Editing a nanobody against a Hoeflea DUF3253 protein

The target was a DUF3253 domain-containing protein from Hoeflea: MTILDLLSKAGPGKSISPSDAARALAGSDERQWSRLMKPLRQVAIEMARAGEIEIRRKGKTVDPGDFRGVYRLALPGIPPADARP

The starting nanobody, numbered sequentially along its chain, was: QVKLQESGGGLVQPGGSLRLSCASSVPLSSINVMGWYRQAPGKQRELVAGIIRSGITYYADSVKGRFTISRDDAKNTVFLQMNSLTTEDTAVYYCNARIRESGPVRQYWGQGTQVTVSS

Backbone model:
Amino acid sequence: MTILDLLSKAGPGKSISPSDAARALAGSDERQWSRLMKPLRQVAIEMARAGEIEIRRKGKTVDPGDFRGVYRLALPGIPPADARP
Amino acid sequence: QVKLQESGGGLVQPGGSLRLSCASSVPLSSINVMGWYRQAPGKQRELVAGIIRSGITYYADSVKGRFTISRDDAKNTVFLQMNSLTTEDTAVYYCNARIRESGPVRQYWGQGTQVTVSS
């Protein structure tokens, strides 16, 4: 089971939190899933840099190389700003 | 640069099917994510379906179960099979490619192909 599998089940209008992803990967035991939080962040950054997911804060896509605080993961689905009518 | 050419749009009756094609000027193995988007009159462009280089596919809720995205690496082409069409599917459909280069991810768009579902 991967981050992409989890996002695919959630769908392209939806996001998941890193803790939800960690629980889905490691189960409900906080001691187990909390250990995934750091490596999960690194994987998410790498995937977002490759354009395979988006990292969002407060509903907006952020630079995966320069963000802090609470974040969510999502499938790519928002058109770029220059594509708006 | 990368050029994307959509084809296969047209006029179809409700309940009908269409298959859209998106030909890429570069190998699909060099593209991280391919996607289909659509824009109906008076609405914002929305994602319809995506396929990641790994083979994982994903769909908007409104089309799940009716549309299928697929690819043929030998033909450098991504497809959107659209079944059980309704008037709500009428839109211009755009192909999109997301590519990681040495810097940031870049997006490329096709010119669009019109799909009209009408009696």

All structures and changes in binding described here were computed, not measured.

The first variant paired R98K with R106G, both in CDR3, and was predicted to strengthen binding. The binder's Arg98 had formed a salt bridge with target Glu54 and packed against Pro76, whereas Lys98 rested against Gly51. Position 106 made no steady contact either way, and binder Tyr58 and Val105 lost their packing on target Pro12 and Gly51. These contacts did not explain the gain. Both edits entered the parent sequence, the best design so far.

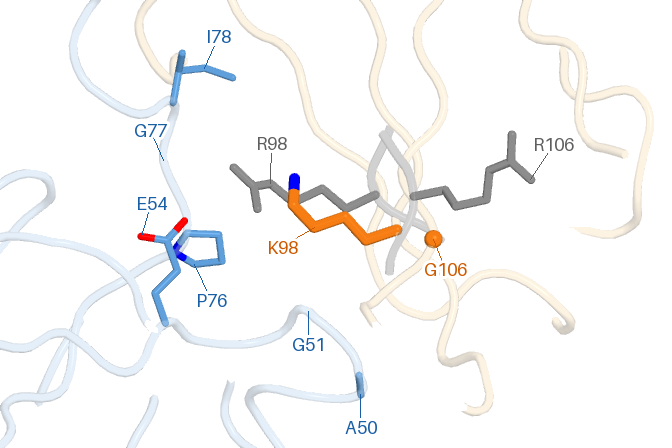
R98K and R106G near target Gly51, Glu54 and Pro76, with old side chains gray, new ones orange and target residues blue. Dashes in these pictures mark polar contacts in a single prediction; some don't hold up in repeat predictions, and the text doesn't count them.

With K98Q, the predicted binding was far worse than that of the parent sequence. Lys98 had lain against target Gly51, but the glutamine variant could not be placed reliably. Glutamine is shorter and neutral, so this position may have needed length or positive charge, even without a salt bridge.

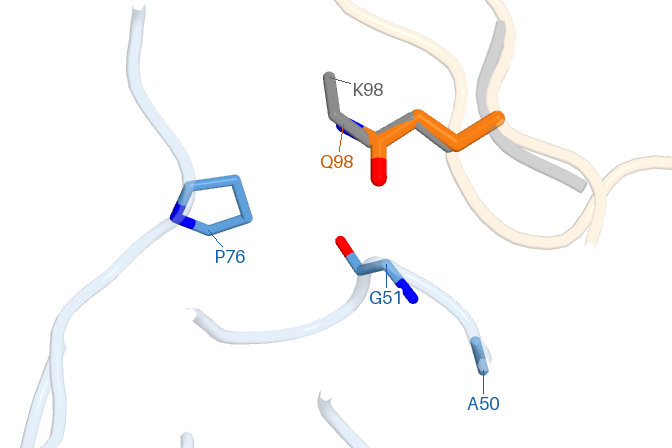
K98Q overlaid on the parent pose, near target Ala50, Gly51 and Pro76.

V33T in CDR1 and Y59L in CDR2 together made predicted binding weaker. Val33 had packed against target Gly51 and Glu52, while the similarly shaped but polar Thr33 hydrogen-bonded to the backbone of Ala50 and Gly51. Leu59 grazed target Pro12, where tyrosine had made no steady contact. The new hydrogen bonds may not have repaid the lost packing, though neither edit was tested alone.

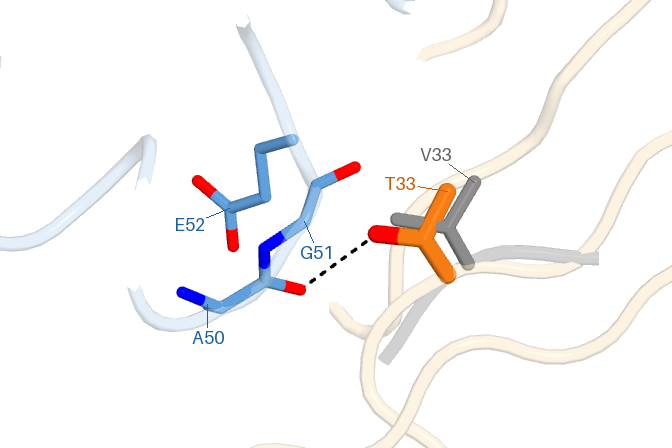
V33T beside target Ala50, Gly51 and Glu52.

Next to the parent sequence, a variant with N32Q, I52V and I56L was expected to bind worse. Binder Asn32 had touched target Ala50, Ile52 had packed against Leu4 and Glu52, and Ile56 against Leu4. No dependable pose emerged. All three edits were conservative, which suggested that shape mattered at one or more of these positions.

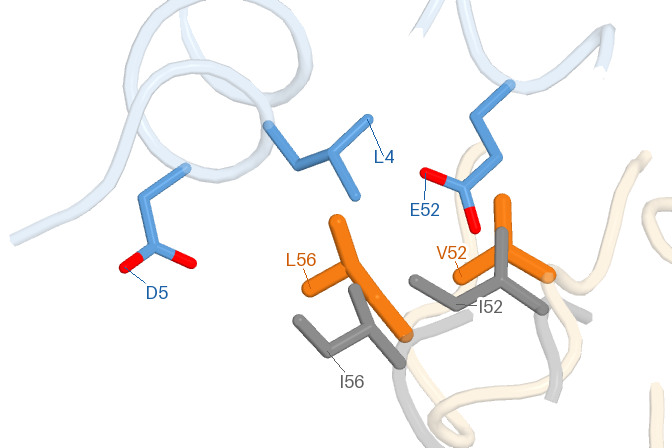
I52V and I56L near target Leu4, Asp5 and Glu52.

The variant carrying S54Q, Y59H and Q107Y was, as modelled, a stronger binder. None of the three old residues had made steady contact. Now binder Gln54 brushed target Leu4 and Glu52, His59 brushed Pro12, and Tyr107 in CDR3 packed against Pro79 and Pro80. The pose shifted, adding hydrogen bonds from binder Asn32 to target Glu52 and from the Thr57 backbone to Ser8, while framework Tyr37 met Pro79. Aromatic rings pack well against proline, making Tyr107 a plausible contributor. All three edits were carried forward.

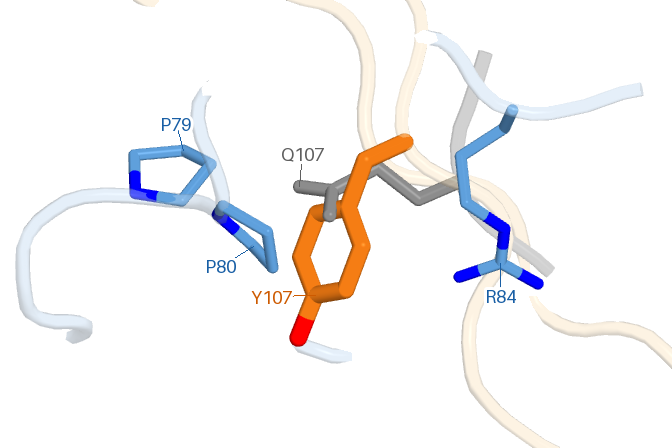
Q107Y beside target Pro79, Pro80 and Arg84.

Combining V33L, K98R and R100L reduced predicted binding. Residue 33 traded target Glu52 for Pro76. Residue 98 kept Pro76, gave up Gly51, and gained Pro79 and a hydrogen bond to the Gly77 backbone. In CDR3, Arg100 had formed a salt bridge with target Glu46 and packed against Ala50 and the like-charged Arg49, whereas Leu100 kept only Ala50. Binder Asn32, Tyr58 and Val105 also lost packing. The missing salt bridge was one possible cause among several.

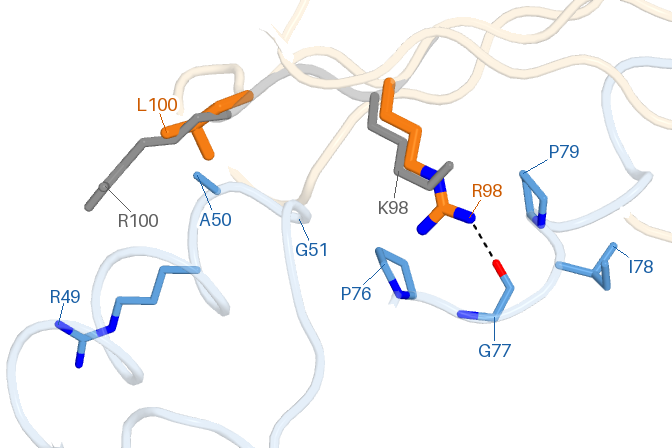
K98R and R100L near target Arg49, Ala50, Pro76 and Gly77.

Y58N with V105I was predicted to weaken binding greatly. Tyr58 in CDR2 had covered target Leu75 and Pro76, and Val105 in CDR3 had fitted against Arg49 and Gly51. The variant's position on the target was uncertain. Losing the broad ring, crowding a snug site with isoleucine, or both could have been responsible.

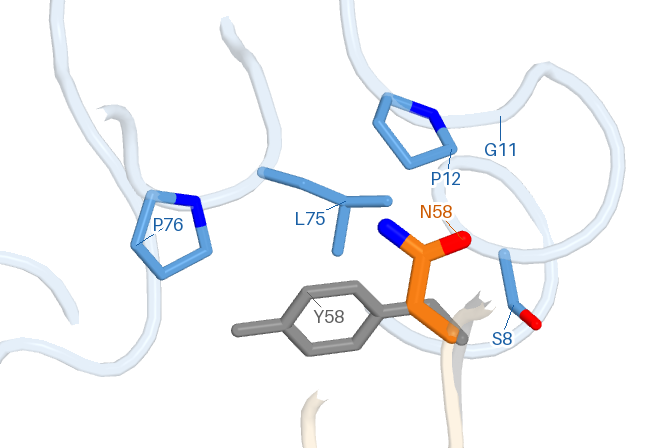
Y58N overlaid on the parent pose, near target Pro12, Leu75 and Pro76.

The N32H variant performed far worse than the parent sequence in the prediction. His32 still packed against target Ala50 but lacked the hydrogen bond that Asn32 had made to Glu52, and binder Val105 lost contact with Gly51. The bulkier ring probably could not reproduce the geometry of the small amide.

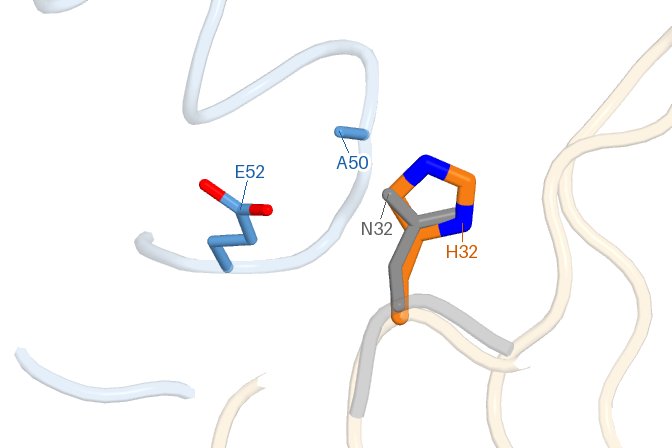
N32H beside target Ala50 and Glu52.

I52L and R100W together made computed binding much weaker. Binder Ile52 had packed against target Leu4 and Glu52, and Arg100 had paired with Glu46 while lying along Arg49 and Ala50. The modelling did not settle on a pose. Tryptophan, like leucine before it, could not supply that salt bridge, although the altered branching at position 52 may also have counted.

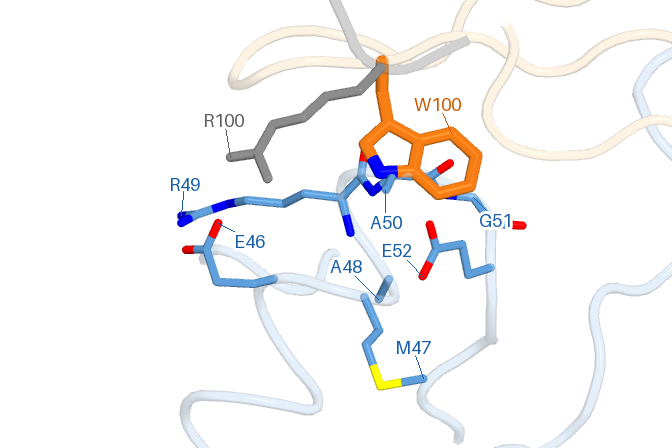
R100W overlaid on the parent pose, near target Glu46, Arg49 and Ala50.

The V105T variant was expected to bind far worse than the parent sequence. Val105 had packed against target Arg49 and Gly51, but Thr105 held no steady contact. Binder Arg100 lost its salt bridge to target Glu46, and Asn32 switched its hydrogen bond from Glu52 to the Ala50 backbone. A new salt bridge between binder Asp61 and target Lys14 did not compensate. Since threonine matches valine in size, the site seemed to need a nonpolar surface.

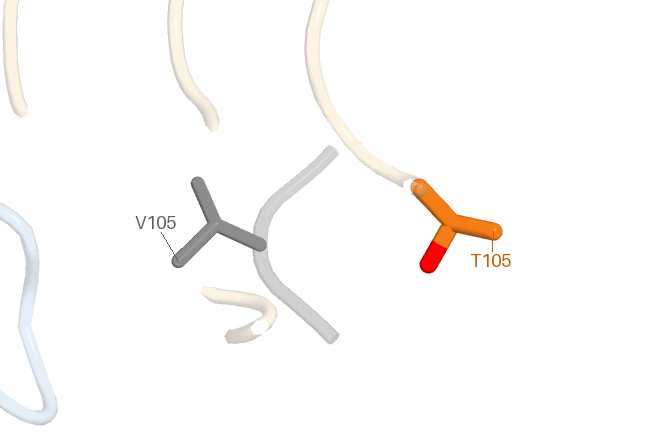
V105T with the parent binder overlaid on the new pose, and no target residue near enough to draw.

A variant with I56R and Y107S was modelled as a much weaker binder. Ile56 had packed against target Leu4, and Tyr107 against Pro79 and Pro80, and without them no trustworthy pose was found. Two separate nonpolar contacts had been given charged or polar side chains at once, so either edit could have done the damage.

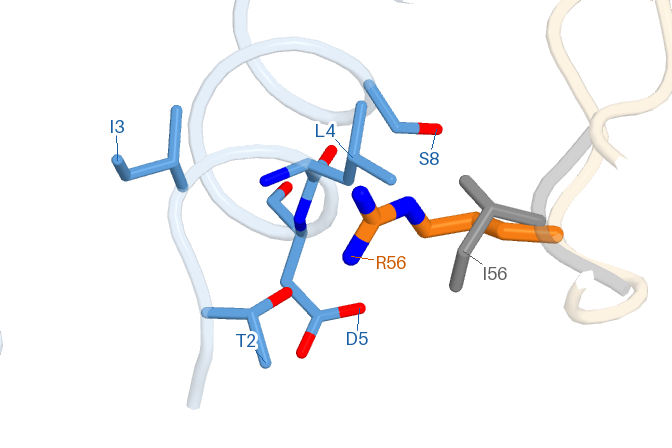
I56R overlaid on the parent pose, near target Leu4, Asp5 and Ser8.

N96Y in CDR3 sharply reduced predicted binding. Asn96 had packed against target Pro79, and the tyrosine variant had no well-defined placement. Binder Tyr37, Tyr107 and Trp109 already surrounded that proline, so there may have been no room for another ring.

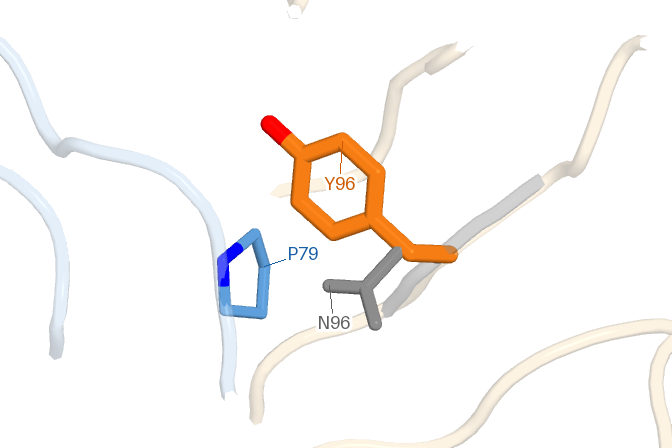
N96Y overlaid on the parent pose, beside target Pro79.

Y107N was predicted to weaken binding. Asn107 did not keep the tyrosine's contacts with target Pro79 and Pro80, and binder Tyr37, Asn96 and Trp109 all lost Pro79 too. This single edit suggested that Tyr107 helped hold the proline-rich loop against its other partners.

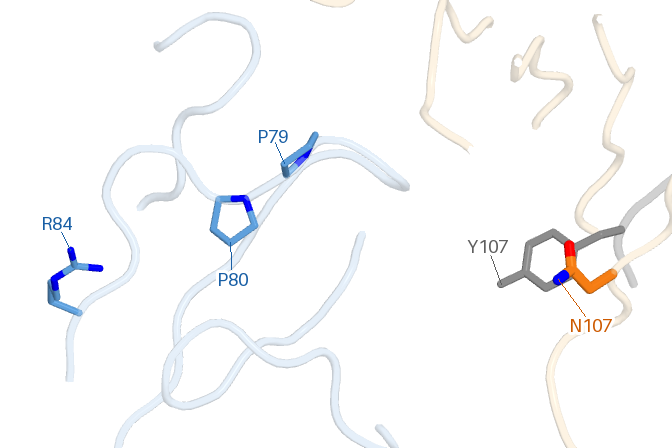
Y107N near target Pro79, Pro80 and Arg84.

With I56L alone, the computed binding was worse than that of the parent sequence. Both side chains packed against target Leu4, so the contacts did not account for the difference. Isoleucine branches closer to the backbone and may simply have fitted better.

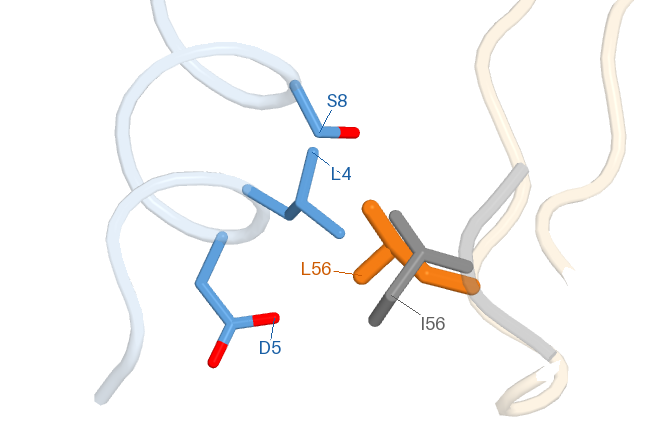
I56L near target Leu4, Asp5 and Ser8.

Y107H made predicted binding weaker. His107 had no lasting contact where tyrosine had covered target Pro79 and Pro80. Binder Tyr37 gained a hydrogen bond to the target's Gly77 backbone, but Asn32 lost its bond to Glu52 and Asn96 left Pro79. A smaller, more polar ring apparently could not stand in for tyrosine.

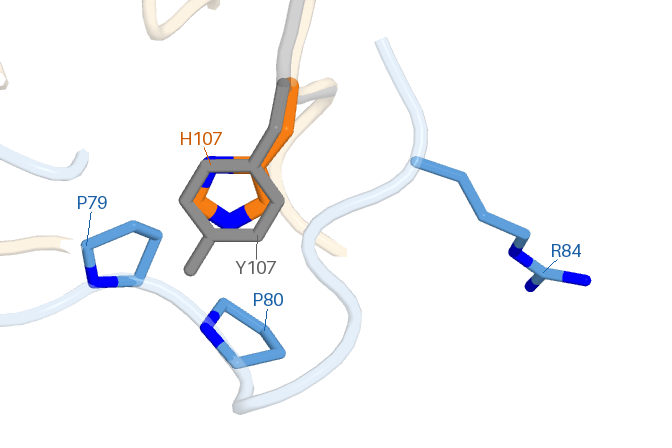
Y107H near target Pro79, Pro80 and Arg84.

Compared with the parent sequence, the N32Y variant was expected to bind far worse. Asn32 had packed against target Ala50 and hydrogen-bonded to Glu52, while the tyrosine variant could not be positioned with confidence. As with histidine, a larger side chain seemed poorly suited to this site.

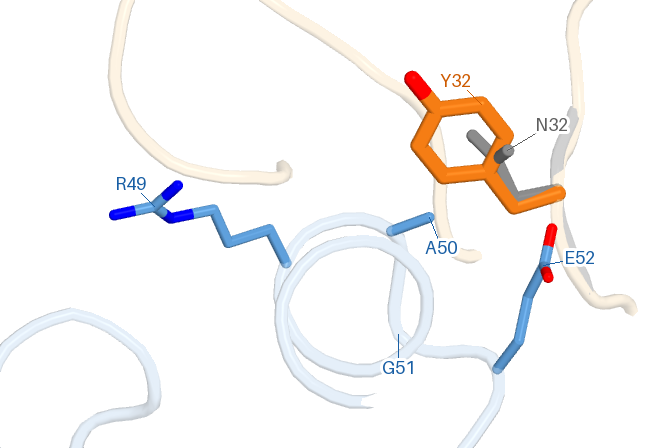
N32Y overlaid on the parent pose, near target Ala50 and Glu52.

The K98R variant was modelled as a stronger binder. Lys98 had only packed against target Gly51 and Pro76. Arg98 kept Pro76, formed a salt bridge with Glu54 and hydrogen-bonded to the Gly77 backbone, probably because its guanidinium group can engage several partners at once. Binder Asn32 added packing on target Glu52, Val33 reached Pro76, Tyr37 bonded to the Gly77 backbone, and Arg100 no longer sat close to the charge of Arg49. The edit was kept. Its effect suggested that the earlier setback containing K98R came from V33L or R100L, and that the first gain may have owed more to R106G.

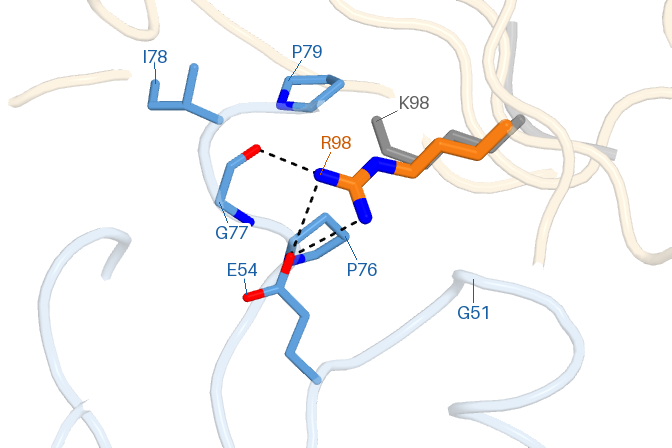
K98R near target Glu54, Pro76 and Gly77.

This was the best design overall, with a confidently modelled interface and far better predicted binding than the start. It carried S54Q, Y59H, R106G and Q107Y, with Arg98 restored: QVKLQESGGGLVQPGGSLRLSCASSVPLSSINVMGWYRQAPGKQRELVAGIIRQGITYHADSVKGRFTISRDDAKNTVFLQMNSLTTEDTAVYYCNARIRESGPVGYYWGQGTQVTVSS

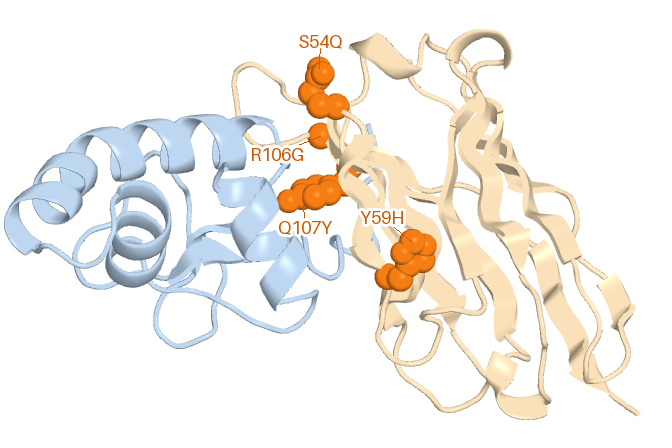
The final complex, with the target pale blue, the binder pale orange and side chains that differ from the start as orange spheres.

For the target's proline-rich loop, the predictions favored aromatic cover: binder Tyr107, with framework Tyr37 and Trp109, around Pro79 and Pro80, and a small Asn96 among them. Around target Arg49 to Glu52, they favored a compact hydrogen-bonding Asn32 and a nonpolar Val105. Arg98 supplied the charge for target Glu54, and Ile56 suited Leu4. The predictions also leaned toward keeping binder Arg100 for target Glu46, Val33 and Ile52 against Glu52, and Tyr58 over Pro12, Leu75 and Pro76, although these were changed only in combinations. They argued against bulky rings at binder positions 32 and 96, a polar residue at 105, smaller polar replacements at 107, loss of charge at 98, and even the swap to leucine at 56.